The starting design was a 67-residue minibinder against the hydrogenase maturation factor HypA from Streptomycetaceae. It paired its third strand with a target strand and laid its sheet against a target helix. All structures, and all verdicts on binding, were computed rather than measured.

Target sequence: MHELSIALSVVEAVEEFAAGYPGERVEEVRLRVGALAGVEAEALDFSFAVVCEGTALAGARLAIEHVPAVVRCRPCEREFAVRPPLDLRCPACGGGSVECASGRELEIAAVVLGTAEGADEREVAGDVPSP

Starting design: QERFLRYEGEKIYRDKNGNIVGIITMKVKGAKRKNGRLVVTLDSIFDIDFDKPITYVEIYERKYYIQ

Binder residues Leu38, Val40, Leu42 and Phe46 made backbone hydrogen bonds along the target strand from Leu106 to Leu113. The binder's Tyr7, Met26, Val28, Val40 and Leu42 gathered around target Phe17, while its Lys11, Arg33 and Arg37 formed salt bridges with target glutamates. Each new design was made from, and compared with, the best so far, called the incumbent.

## Design 1: Y7F/G9Y

In the binder's first strand, Tyr7 rested against target Phe17, and Gly9 had no steady contact. The paired substitutions were predicted to help binding, and this design became the incumbent.

Phe7 touched target Glu16 and Phe17, and Tyr9 reached target Ala13 and Glu16. Binder Tyr13 gained a hydrogen bond to target Ser9, while binder Lys11 lost its salt bridge to target Glu16. Fuller coverage of the helix probably helped, though neither substitution was tested alone.

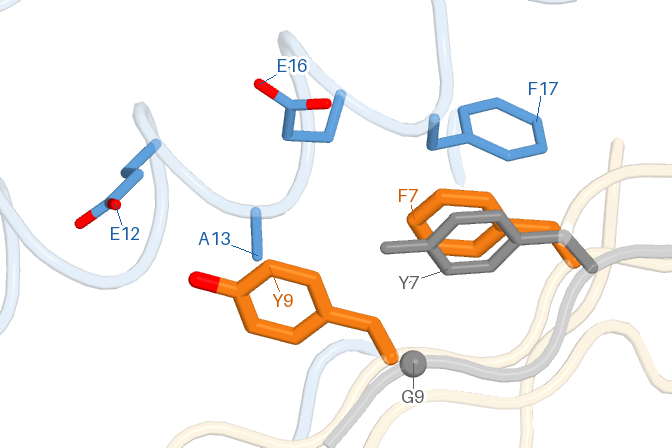
Y7F/G9Y, with old side chains in gray, new ones in orange, and target Glu12, Ala13, Glu16 and Phe17 in blue. Only one of the repeated predictions is pictured each time, with dashes for its possible hydrogen bonds; the discussion ignores those that don't recur across predictions.

## Design 2: L38A/K63R

Binder Leu38 lay against target Tyr21 and Leu113, while Lys63, in the fourth strand, only grazed target Glu16, Ala19 and Gly20. Predicted binding after both substitutions remained comparable, so the incumbent stayed.

Ala38 kept the backbone bond to target Leu113 but lost the side-chain packing. Binder Arg63 and Gly36 gained hydrogen bonds to target Glu16 and Thr115, respectively, which may have offset the loss.

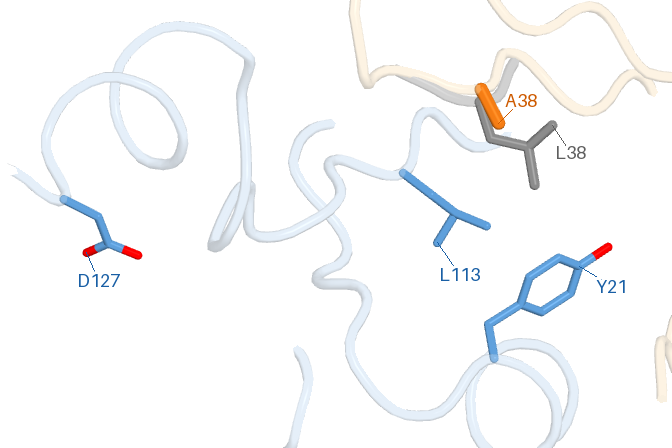
L38A with target Tyr21, Leu113 and Asp127.

## Design 3: V39I

Val39, in the binder's third strand, touched target Val112. With isoleucine there, the binder was expected to bind as before, and the substitution was dropped. Ile39 met the same valine, suggesting that its extra carbon found nothing new to cover.

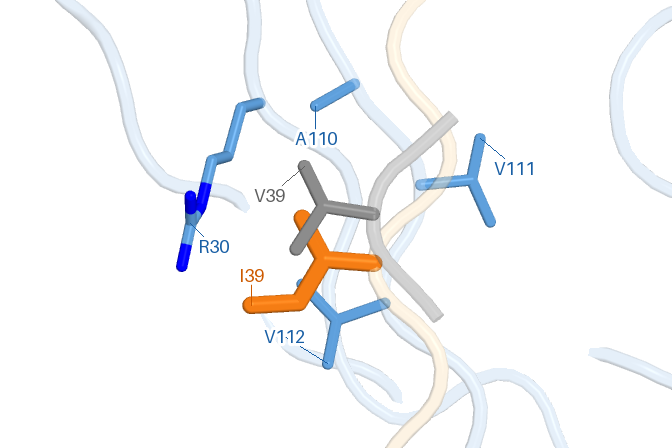
V39I beside target Arg30, Ala110, Val111 and Val112.

## Design 4: E61Q

Glu61, in the binder's fourth strand, sat against target Glu16, bringing like charges together. Glutamine seemed neutral for modelled binding and was not kept.

Gln61 only brushed the glutamate. Binder Leu5 gained a backbone hydrogen bond to target Tyr21, but binder Tyr13 lost its bond to target Ser9. Any relief from repulsion may have been cancelled by lost contact.

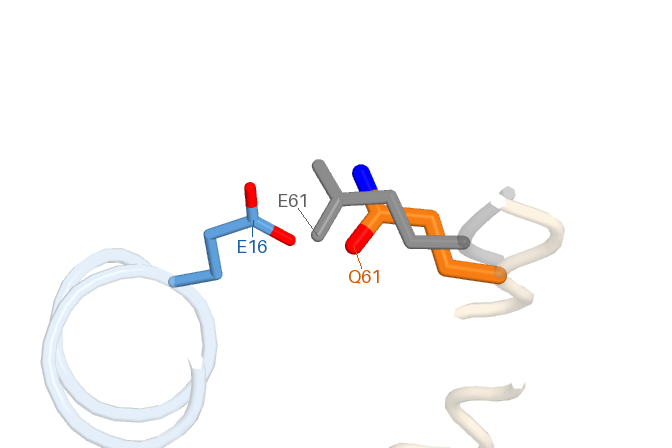
E61Q beside target Glu16.

## Design 5: Y65W

Tyr65, also in the binder's fourth strand, made glancing contact with target Gly20. Computed binding with tryptophan stayed comparable, and the incumbent held. Trp65 leaned on target Tyr21, to which binder Leu5 again formed a backbone hydrogen bond. These added contacts did not explain the unchanged outcome.

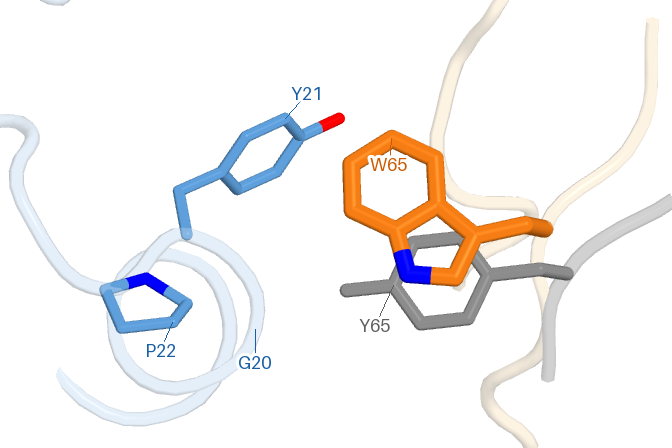
Y65W near target Gly20, Tyr21 and Pro22.

## Design 6: R33H

Arg33, in the binder's second strand, formed a salt bridge with target Glu24. Carrying histidine instead, the binder was predicted to bind about as readily, so arginine stayed.

His33 had no steady contact, and the bond from binder Tyr13 to target Ser9 also disappeared. The salt bridge probably contributed little, as is common where water competes for charged groups.

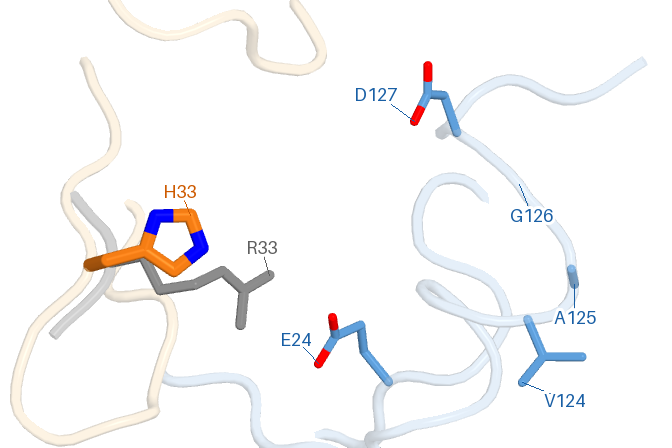
R33H with target Glu24 and Val124 through Asp127.

## Design 7: F7Y/L42F

Binder Phe7 touched target Glu16 and Phe17, and Leu42, in the third strand, touched target Ile108 and Ala110. Together the substitutions appeared to leave predicted binding unchanged, and the pair was set aside.

Phe42 contacted target Phe17, Ala110 and Val111, while Tyr7 retained only Phe17. Binder Leu5 lost contact with target Gly20, as did binder Val28 with target Phe17. Gains and losses may have balanced, but this design could not separate them.

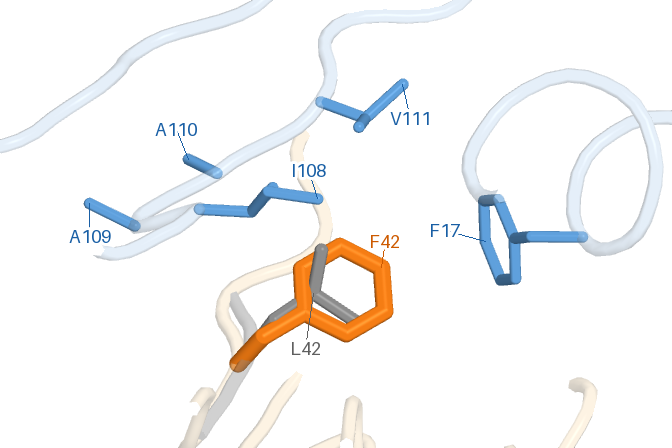
L42F among target Phe17 and Ile108 through Val111.

## Design 8: L42V

Besides touching target Ile108 and Ala110, binder Leu42 made a backbone bond with target Ala109. Modelled binding after the change to valine remained similar, leaving the incumbent in place. Val42 kept that bond and sat against target Ile108 and Ala109, so a smaller hydrophobic residue apparently did much the same job.

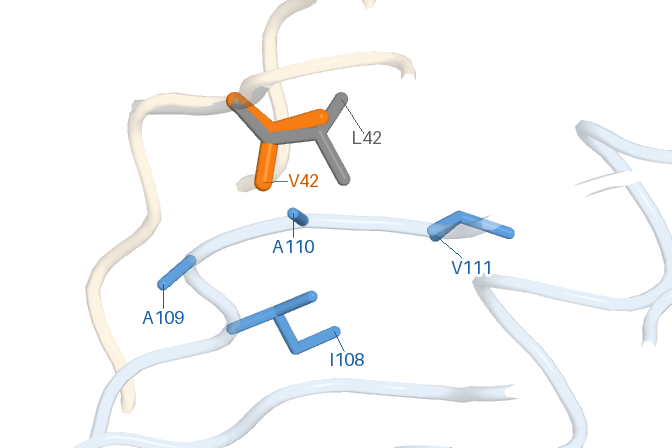
L42V opposite target Ile108 through Val111.

## Design 9: S44A/F50I

Ser44, in the binder's third strand, touched target Ile108 and hydrogen-bonded to its backbone. Phe50, in a binder loop, covered target His2, Ser5 and Ile6. With both replaced, the binder was expected to bind less readily, and the design was discarded.

Ala44 still touched target Ile108 and shared a backbone bond with it, but Ile50 reached only target Ser5. New contacts from binder Leu42 and Ile45 to the target strand did not compensate. Losing the ring was a plausible cause, although S44A may have contributed.

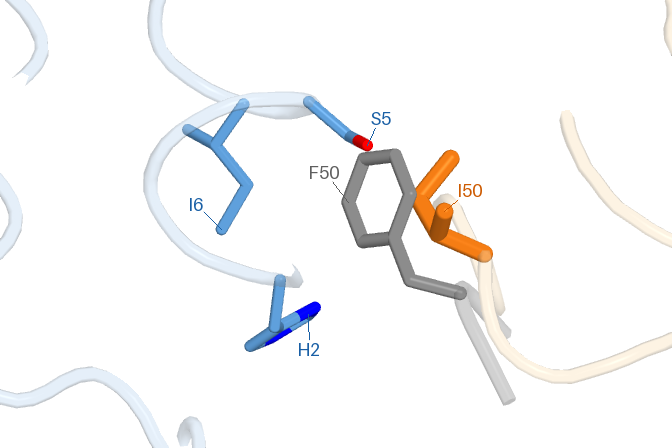
F50I beside target His2, Ser5 and Ile6.

## Design 10: F46I

Phe46, in the binder's third strand, lay against target Ser9, Val10, Leu106 and Ile108. Isoleucine was predicted to help binding, and the incumbent became Y7F/G9Y/F46I.

Ile46 gave up the helix contacts, kept those with target Leu106 and Ile108, and restored a backbone bond to Leu106 that the previous incumbent lacked. Binder Ile24 and Ser44 gained contacts with target Ser9 and Glu107, respectively, and binder Leu5 hydrogen-bonded to target Tyr21. Side chains branched at the beta carbon favor strands, so isoleucine may have settled the pairing.

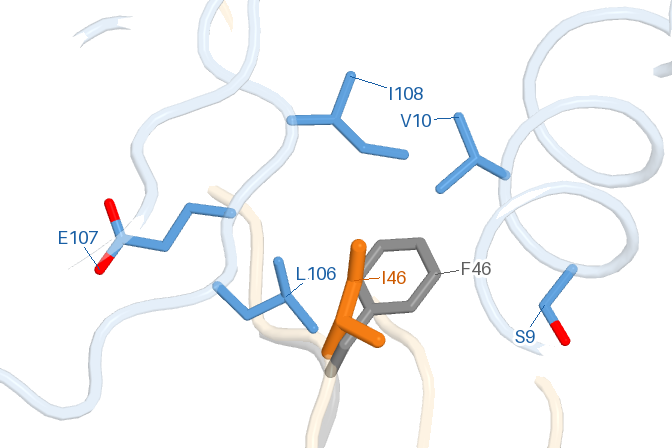
F46I with target Ser9, Val10 and Leu106 through Ile108.

## Design 11: S44V

Binder Ser44 now touched target Glu107 and Ile108, still bonding to the latter's backbone. With valine in its place, predicted binding deteriorated sharply, and serine was retained.

The model gave no reliable placement of the binder, so new contacts could not be read. Since the design containing Ala44 had still docked, valine's bulk may have been more disruptive than the missing hydroxyl.

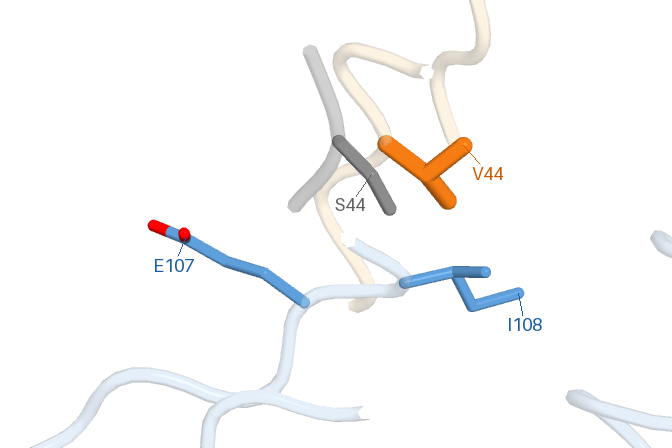
S44V with target Glu107 and Ile108.

## Design 12: L42F

Binder Leu42 still rested on target Ile108 and Ala110, and this time phenylalanine was introduced alone. The binder was now expected to bind more readily, and L42F joined the incumbent.

Phe42 kept the backbone bond to target Ala109 and touched target Phe17, Ala110 and Val111, while binder Met26 gained contact with target Val14. The ring probably bridged the target's helix and strand better than leucine or valine. Design 7 had carried Tyr7 and Phe46 in the binder, and either might have masked the benefit.

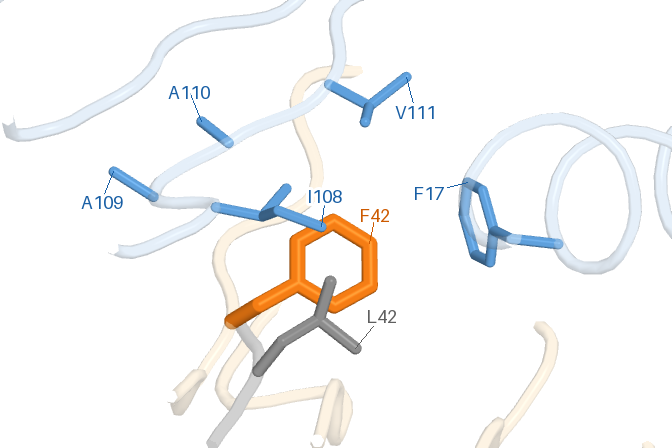
L42F beside target Phe17, Ala110 and Val111.

## Design 13: I24T

Ile24, in the binder's second strand, touched target Ser9. Threonine seemed to make little difference to computed binding and was not adopted. Thr24 hydrogen-bonded to the same serine, apparently an even trade of packing for a polar contact.

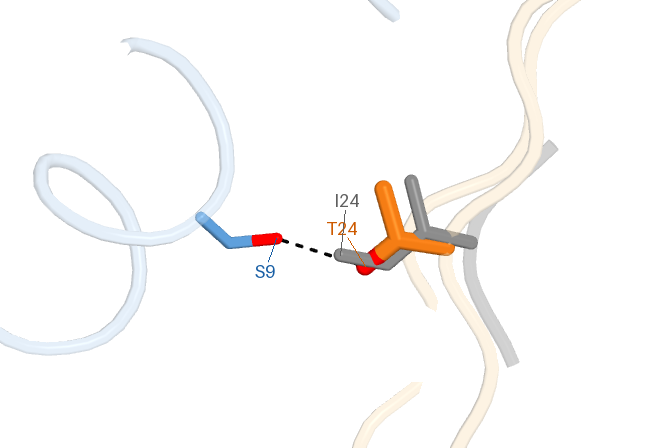
I24T beside target Ser9.

## Design 14: M26Q

Met26, in the binder's second strand, nestled among target Ala13, Val14, Phe17 and Ile108. Modelled binding weakened with glutamine, so methionine stayed. Gln26 only skimmed those residues. Although similar in length, glutamine ends in a polar amide, which probably suited this hydrophobic patch poorly.

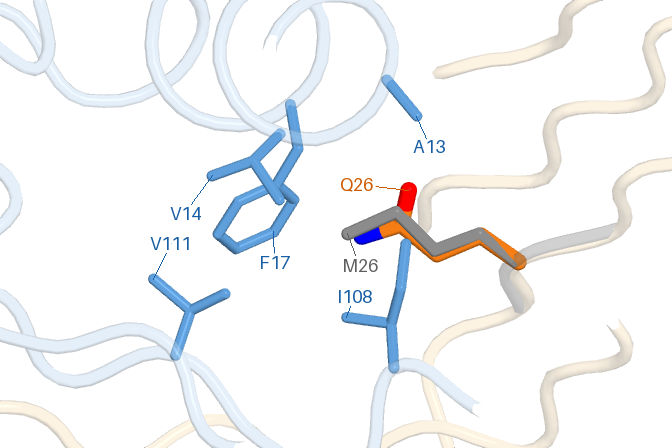
M26Q among target Ala13, Val14, Phe17, Ile108 and Val111.

## Design 15: F50A

Binder Phe50 covered target His2, Ser5 and Ile6 at the start of the helix. With alanine there, the binder was predicted to bind less readily, and the incumbent stood.

Ala50 reached only target His2, and the pose shifted. Binder Ile46 gained contact with target Glu107, but binder Leu5 left target Phe17, and binder Tyr65 lost a hydrogen bond to target Gly20. Together with design 9, this suggested that the ring anchored this end of the interface.

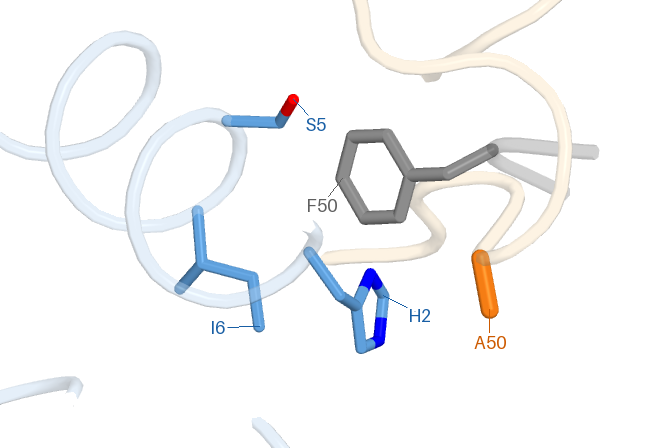
F50A with target His2, Ser5 and Ile6.

## Design 16: E2Y

Glu2, in a binder loop, lay near the like charge of target Glu24. Tyrosine appeared to hurt predicted binding and was rejected. Tyr2 found no steady partner, and binder Leu5 lost its backbone hydrogen bond to target Tyr21. That loss may have mattered, but the contacts offered no firm explanation.

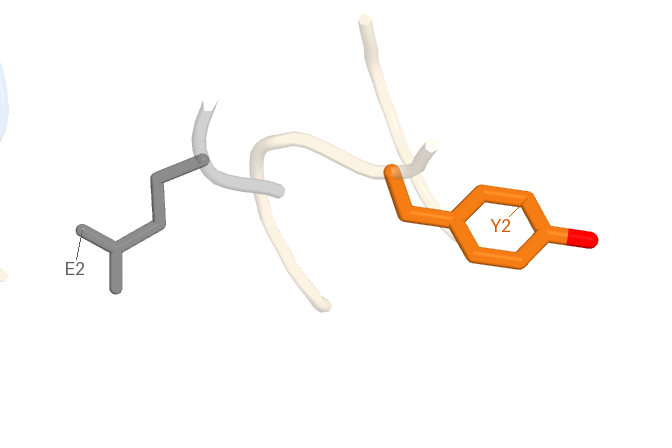
E2Y, with the old binder laid onto the new pose and no target residue close enough to draw.

## Design 17: I46L

Binder Ile46 touched target Leu106 and Ile108 and shared a backbone bond with the former. Computed binding with leucine deteriorated greatly, and isoleucine was kept.

Leu46 preserved those contacts and added target Glu107, and binder Val28 regained target Phe17. However, binder Leu5, Ser44 and Tyr65 lost interactions with target Phe17, Glu107 and Gly20, respectively. Moving the side-chain branch may have altered how the sheet sat, though the local contacts did not explain so large a drop.

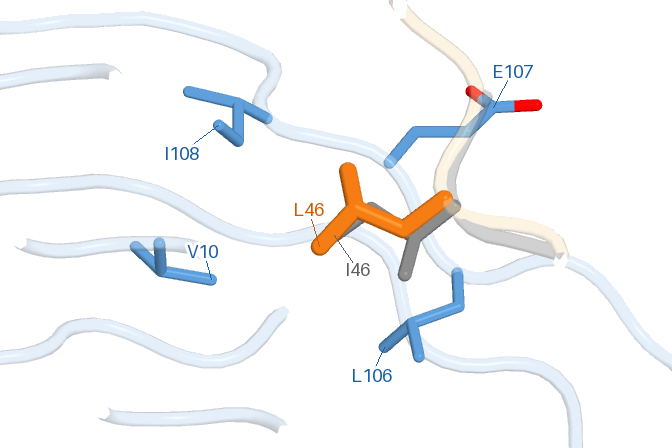
I46L with target Val10 and Leu106 through Ile108.

## The final design and its interface

The best was design 12, carrying Y7F/G9Y/L42F/F46I. It was predicted to bind far better than the starting design, and its interface was modelled with confidence.

Final sequence: QERFLRFEYEKIYRDKNGNIVGIITMKVKGAKRKNGRLVVTFDSIIDIDFDKPITYVEIYERKYYIQ

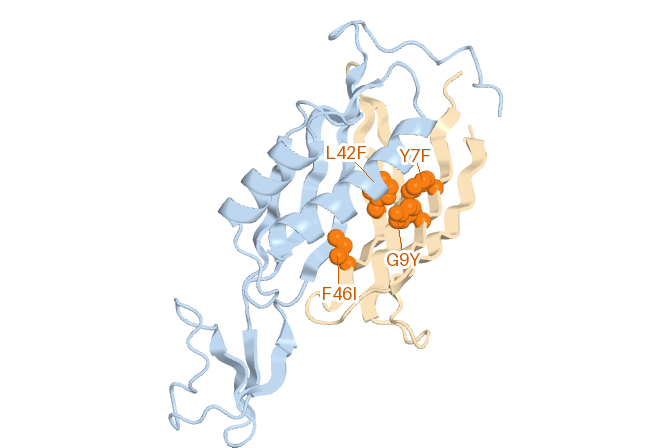
The whole final complex, with the target in pale blue, the binder in pale orange and side chains that differ from the start as orange spheres.

The predictions favored a binder strand paired with target Leu106 through Leu113, with hydrophobic side chains reaching between that strand and the helix. On the binder, they preferred methionine at 26, phenylalanine at 42, small serine at 44, isoleucine at 46 and phenylalanine at 50, with Phe7 and Tyr9 together covering the helix.

The substitutions tried at binder positions 24, 33, 38, 39, 61, 63 and 65 made little predicted difference, and removing like charges brought no gain. The predictions argued against a polar amide at 26, a smaller aliphatic residue at 50 and tyrosine at 2, and most strongly against valine at 44 or leucine at 46.